# Stepwise changes to a nanobody against ribosomal protein bS6

The target is the bacterial small ribosomal subunit protein bS6.

Target sequence: MPLYETMLIARQDLSPAQVDELAAGYAKIITDGDGTVLKTDNWGLKTLGYRIQKNKKGHYVLFNFDTQSPALLEMERLMRLSEDVLRYISVKVDAFAVEEEEPETTDEKKEAA

Starting nanobody (VHH), numbered sequentially along the chain: QVQLVESGGGLVQAGGSLRLSCAASRRTLSNYAMAWFRQAPGKEREFVAKIQPLIDLTTYGDSVKGRFTISRDKGKNTVYLQMDSLKPEDTAVYYCAAAGPFIKRVRESNVDYWGQGTQVTVSS

Structure prediction before any mutation:
Amino acid sequence: MPLYETMLIARQDLSPAQVDELAAGYAKIITDGDGTVLKTDNWGLKTLGYRIQKNKKGHYVLFNFDTQSPALLEMERLMRLSEDVLRYISVKVDAFAVEEEEPETTDEKKEAA
Amino acid sequence: QVQLVESGGGLVQAGGSLRLSCAASRRTLSNYAMAWFRQAPGKEREFVAKIQPLIDLTTYGDSVKGRFTISRDKGKNTVYLQMDSLKPEDTAVYYCAAAGPFIKRVRESNVDYWGQGTQVTVSS
Repeated sequence: MPLYETMLIARQDLSPAQVDELAAGYAKIITDGDGTVLKTDNWGLKTLGYRIQKNKKGHYVLFNFDTQSPALLEMERLMRLSEDVLRYISVKVDAFAVEEEEPETTDEKKEAA
Repeated sequence: QVQLVESGGGLVQAGGSLRLSCAASRRTLSNYAMAWFRQAPGKEREFVAKIQPLIDLTTYGDSVKGRFTISRDKGKNTVYLQMDSLKPEDTAVYYCAAAGPFIKRVRESNVDYWGQGTQVTVSS
């Protein structure tokens, strides 16, 4: 079973509810294609290193998928067409990145030395 | 198998500037999250800065925000840390680190490769 990490960067103007709805829609494409969505992690609104389509910030959402490539490719095709998606990147992985649990605060303040 | 080599450390007076480099011996840095950590004597290793070029994200520790800038050289396997307005409190061994491309927070436990470190000493 192939494993993928996918980062979605959505336009700044979306509300948190709209970001959740967008993420759920893409997750459904994977499950409709007989894949499994193992994780959806909303990193929140983050400052971009450079502007994308006049956005200074973007909503970062990380997905962990266990899916065959046809479902992933269909999801990516729809992401490419969306006016709400600034950028997406999928990486095939052997194992998902390990993350430690943190309270909700400013993300920059939570990175340990 | 990535080897990271830091350079550019040294002695500098307070208020001065220094630029650290971290060169990878092999494989491109373009997919890695790259970070700088520092460790002063008797203290724990502290996060300084991170760059994630694949997702266009940079992050800074609170103590260096506004004074330090992390960057990388396009087409080379080198990450830089520009350190301005240096203070004696910035005295430490600075370490380069590499981790996976989509790491939310870089910690010692999730770093894949470490450099050997370079000494920075800021005199008053």

All structures and effects described here are computed, and none is measured experimentally.

## Step 1. K104L

Binder K104, in CDR3, forms a salt bridge with target D41 and lies against target W43. With leucine in its place, predicted affinity falls sharply. The nanobody adopts a different pose, with L104 beside target L14, E21, L22 and D84. Leucine cannot pair with D41, which suggests that the charge helps set the original orientation. The starting design remains the parent.

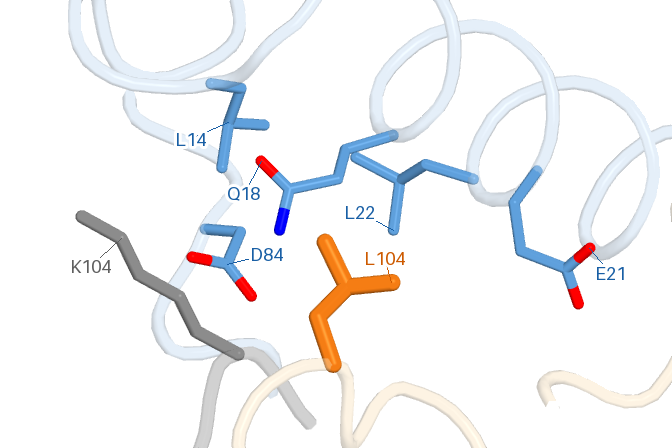
K104L near target L14, E21, L22 and D84, with the old binder laid onto the new pose (old side chain gray, new orange, target residues blue). These views use one predicted model apiece and draw its polar contacts as dashes; the text follows the consensus of the predictions, so the two can differ.

## Step 2. L54S

In CDR2, L54 touches target I89 and makes a backbone hydrogen bond to target R87. The calculation strongly disfavors serine, and L54 stays. No reliable pose emerges, possibly because a small polar side chain cannot replace the nonpolar bulk of leucine.

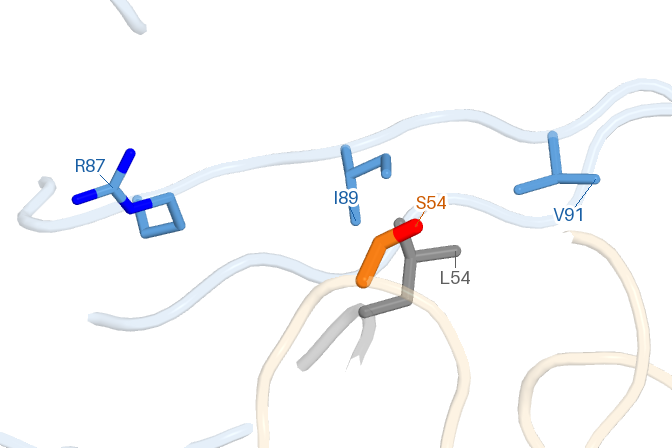
L54S with target R87, I89 and V91.

## Step 3. S109T

S109 in CDR3 hydrogen-bonds to target E100. Threonine leaves predicted affinity essentially unchanged and is not adopted. T109 rests against E100 without the hydrogen bond, while binder T59 and R107 lose their contacts with target E111 and E102. These interactions with the acidic tail may count for little here, or the new contact may offset their loss.

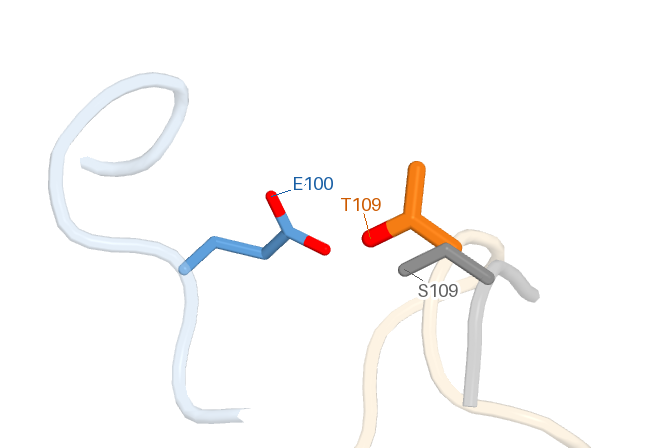
S109T beside target E100.

## Step 4. L57M

L57 in CDR2 lies against target W43 and K46. Predicted affinity falls with methionine, so the parent is kept. M57 retains both neighbors and also reaches target Y60, so lost contacts do not explain the result. One possibility is the cost of ordering a more flexible side chain.

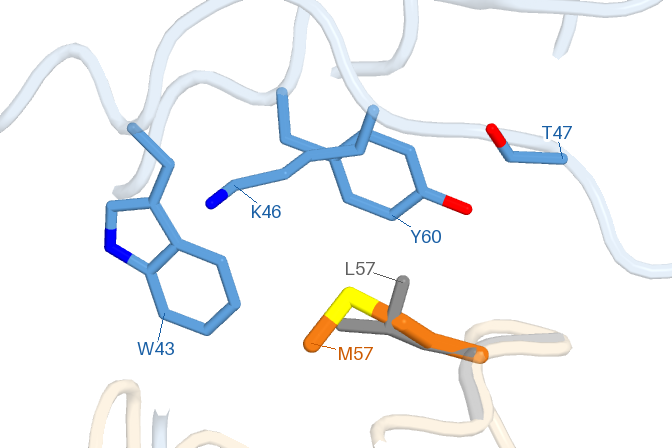
L57M with target W43, K46 and Y60.

## Step 5. D56L

D56 in CDR2 touches target Y50 and shares a backbone-to-backbone hydrogen bond with target G49. The change to leucine is favored by the calculation, and this variant becomes the parent. L56 preserves both interactions and adds contacts with target I52 and R87. A nonpolar side chain probably suits the surface of Y50 and I52 better than a carboxylate, which is costly to remove from water.

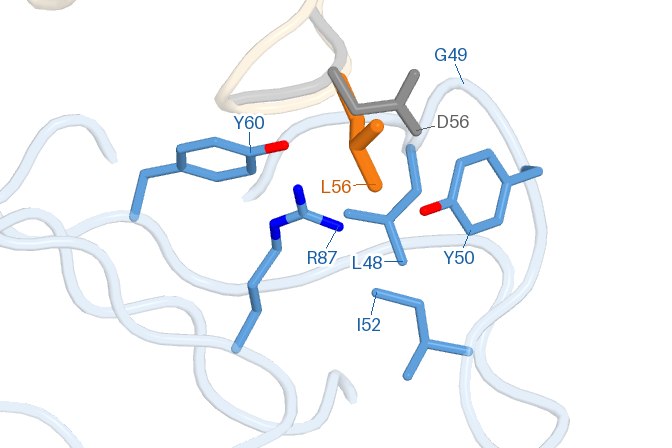
D56L with target G49, Y50, I52 and R87.

## Step 6. F102S

F102 in CDR3 sits on the target's strands, contacting E5, M7, L62, I89 and V91. Serine causes a large fall in predicted affinity and is discarded. The variant cannot be placed with confidence, consistent with the aromatic ring anchoring CDR3 on this mostly hydrophobic patch.

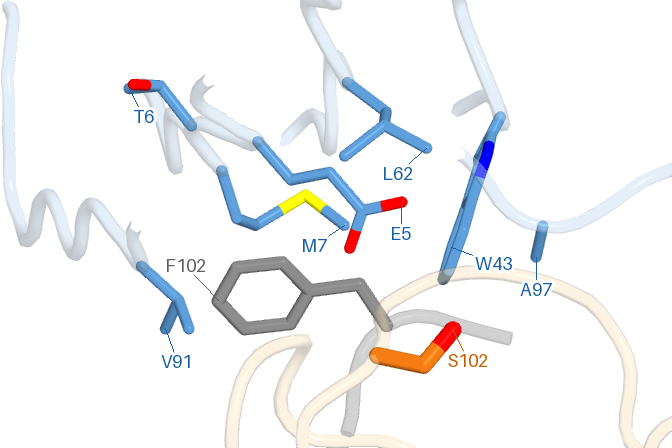
F102S laid onto the parent's pose, with target E5, M7, L62 and V91.

## Step 7. L56A

The parent's L56 contacts target Y50, I52 and R87, with its backbone bonded to G49. Alanine is disfavored by the calculation, and leucine remains. A56 keeps G49 and Y50 and gains a backbone hydrogen bond to target Y60, but no longer reaches I52 or R87. The benefit of leucine therefore seems to involve nonpolar bulk, beyond simply removing a charge.

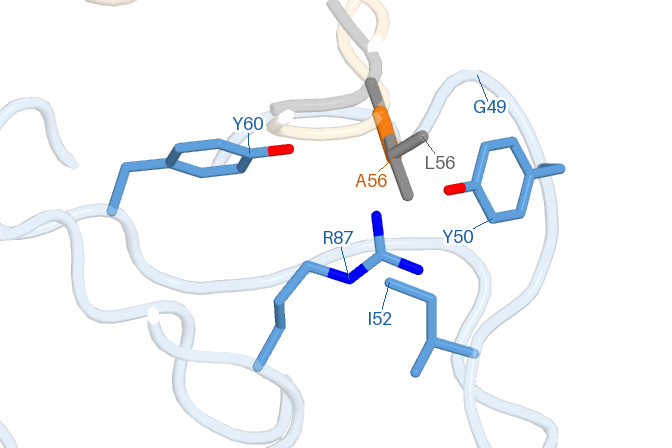
L56A with target G49, Y50, I52, Y60 and R87.

## Step 8. L57V

In the current parent, L57 touches target W43, K46 and Y60. Predicted affinity falls steeply with valine, and the change is dropped. The model yields no dependable pose. Valine is shorter and branches next to the backbone; taken with the methionine result, this suggests that the site depends on leucine's shape as well as its hydrophobicity.

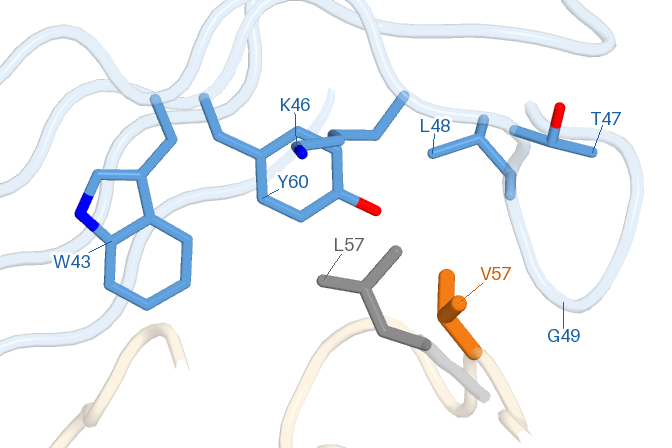
L57V with target W43, K46 and Y60.

## Step 9. K104L

Binder K104, still paired with target D41 and touching W43, is changed to leucine in the parent carrying D56L. The calculation again strongly disfavors the change, and lysine is retained. This time the pose is uncertain. The repeated result supports a role for the salt bridge in positioning CDR3.

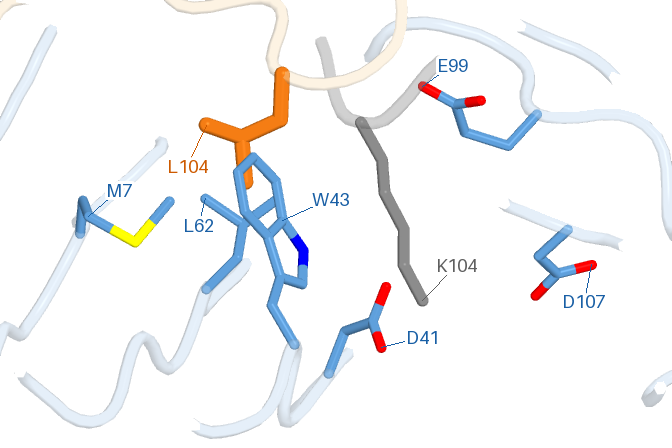
K104L laid onto the parent's pose, with target D41, W43 and E99.

## Step 10. F102V

Valine replaces binder F102, whose ring contacts target E5, M7, L62, I89 and V91. A large fall in predicted affinity leaves the parent in place. The pose shifts and V102 has no stable target contact. Binder I103 now meets target E5 and T6, but K104 loses D41 and W43. Although hydrophobic, valine is probably too short to fill the site.

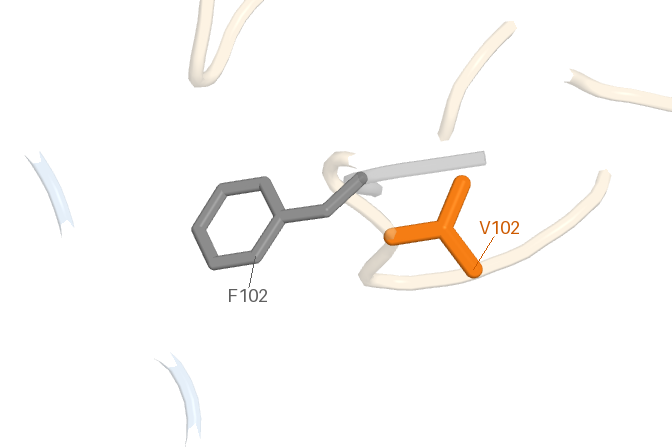
F102V with the old binder laid onto the new pose and no target residue close enough to draw.

## Step 11. V106P

V106 in CDR3 makes a backbone hydrogen bond to target E111. Predicted affinity rises with proline, which joins D56L in the parent. P106 has no persistent target contact, and binder F47 and K50 also lose their interactions with E111, while F102 gains target T6. These contacts do not readily explain the gain. Proline restricts the backbone and may stabilize a suitable CDR3 conformation.

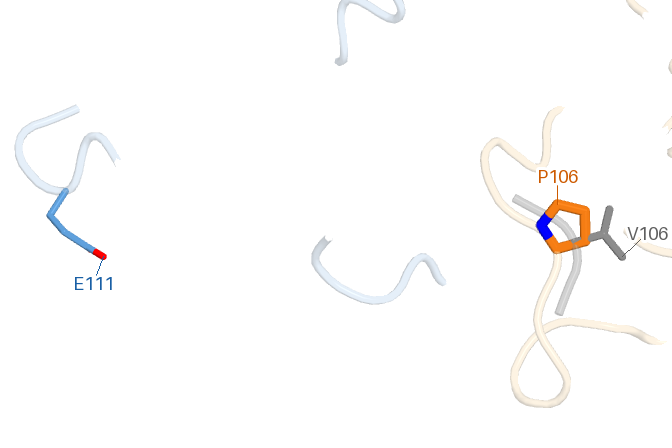
V106P with target E111.

## Step 12. F102N

Binder F102 now contacts target E5, T6, M7, L62, I89 and V91. Asparagine is strongly disfavored by the calculation and is not kept. N102 hydrogen-bonds to E5 and touches L62 but loses the rest of the patch, while binder L54 picks up I89. The new polar bond apparently cannot make up for the lost nonpolar coverage.

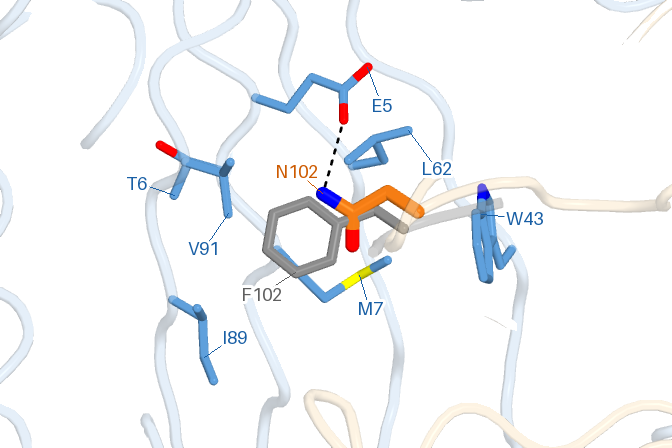
F102N with target E5, M7, L62, I89 and V91.

## Step 13. F102M

Methionine replaces binder F102 on the same patch around target M7, L62 and I89. Predicted affinity is about level, and the parent keeps phenylalanine. M102 holds target E5, M7, L62 and I89, though not T6 or V91. Compared with serine, valine and asparagine, this suggests that a large hydrophobic side chain matters more than aromaticity itself.

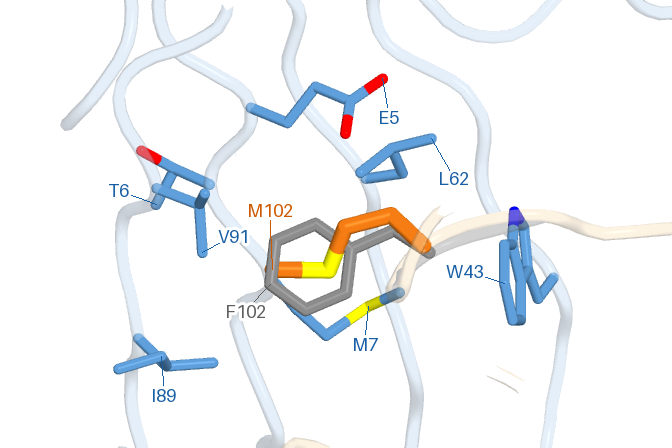
F102M with target E5, M7, L62, I89 and V91.

## Step 14. L56I

Binder L56 lies against target Y50, I52 and R87 and bonds to the G49 backbone. The calculation favors isoleucine, giving a new parent with I56 and P106. I56 keeps Y50, I52 and the G49 bond, fits against G49 itself, and adds a backbone hydrogen bond to target Y60. The R87 contact disappears, as does that between binder R105 and target E102. Since alanine also allows the Y60 bond, the gain may come from combining it with nonpolar bulk that fits this loop.

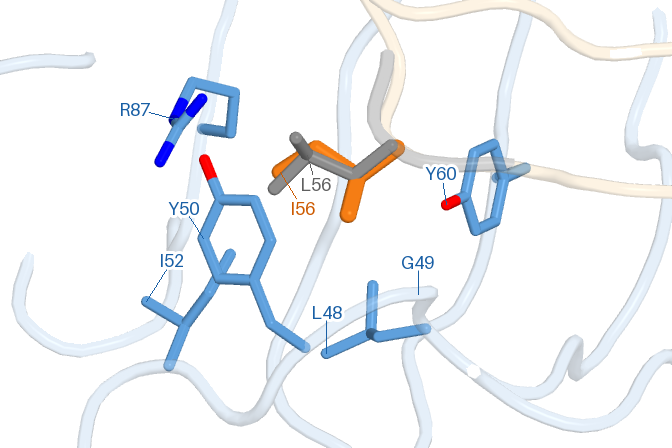
L56I with target G49, Y50, I52 and Y60.

## Step 15. I56D

Binder I56, which contacts target G49, Y50, I52 and Y60, is returned to the original aspartate. Predicted affinity falls markedly, so isoleucine stays. D56 makes no lasting target contact and the pose shifts. Binder I55 loses target W43 and its hydrogen bond to Y60, and L57 loses target K46. In this background, a charge at position 56 appears to unsettle the adjoining stretch of CDR2.

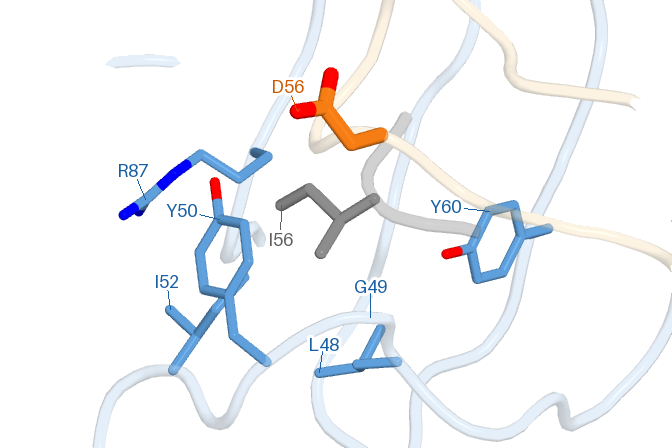
I56D with target G49, Y50, I52 and Y60.

## Step 16. R107F

R107 in CDR3 touches target E100 and forms a salt bridge with target E102. Phenylalanine is heavily disfavored by the calculation, and arginine is kept. F107 finds no stable partner, and binder R105 loses its backbone hydrogen bond to target E99. New contacts of binder P101 and F102 with target V91 and W43 do not compensate. The acidic segment probably suits a cation better than a nonpolar ring, although step 3 suggests that the E102 salt bridge alone is not decisive.

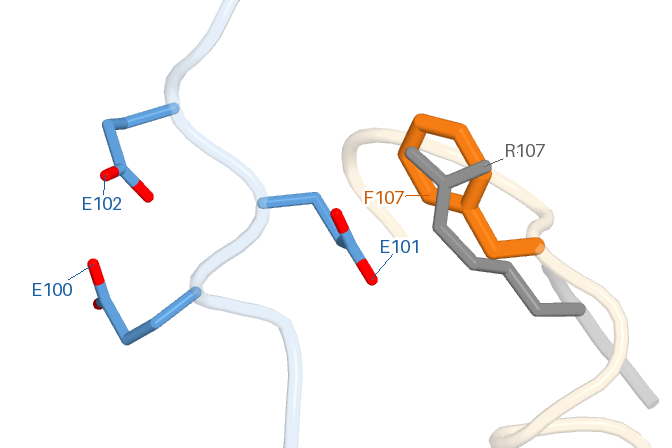
R107F with target E100, E101 and E102.

## Resulting design

The best design is the parent from step 14. It carries D56I and V106P, has a confidently modelled interface, and is far higher in predicted affinity than the starting nanobody.

Final sequence: QVQLVESGGGLVQAGGSLRLSCAASRRTLSNYAMAWFRQAPGKEREFVAKIQPLIILTTYGDSVKGRFTISRDKGKNTVYLQMDSLKPEDTAVYYCAAAGPFIKRPRESNVDYWGQGTQVTVSS

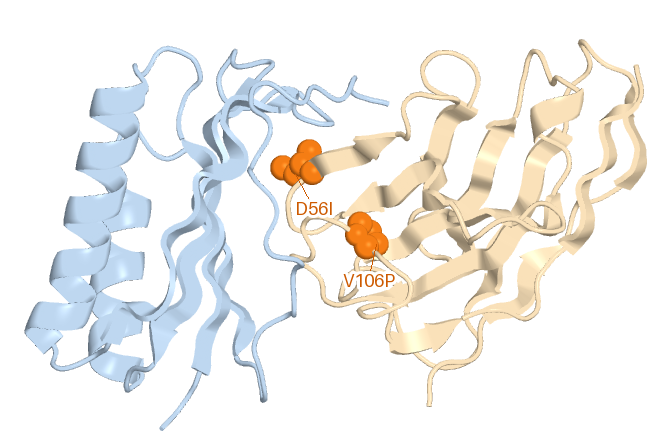
The final complex, with the target pale blue, the binder pale orange and the side chains changed by D56I and V106P as orange spheres.

## What the predictions favor against bS6

The predictions favor an interface carried by hydrophobic residues in CDR2 and CDR3. In CDR2, I55, which is not varied, covers target M7, W43 and Y60. Position 56 does best with isoleucine, followed by leucine, against target G49, Y50 and I52. Leucine is preferred at 57, beside target W43 and K46, and over serine at 54, although L54 is not among the final contacts.

In CDR3, the calculation favors a large nonpolar residue at 102, phenylalanine or methionine, over target M7, L62 and I89. It also favors positive charge facing acidic target residues, with K104 at D41 and R107 at E100 and E102. Proline is preferred at 106, perhaps for loop shape, while serine and threonine are comparable at 109.

The predictions argue against small or polar residues at 102, aspartate or alanine at 56, methionine or valine at 57, and hydrophobic replacements for the charges at 104 and 107.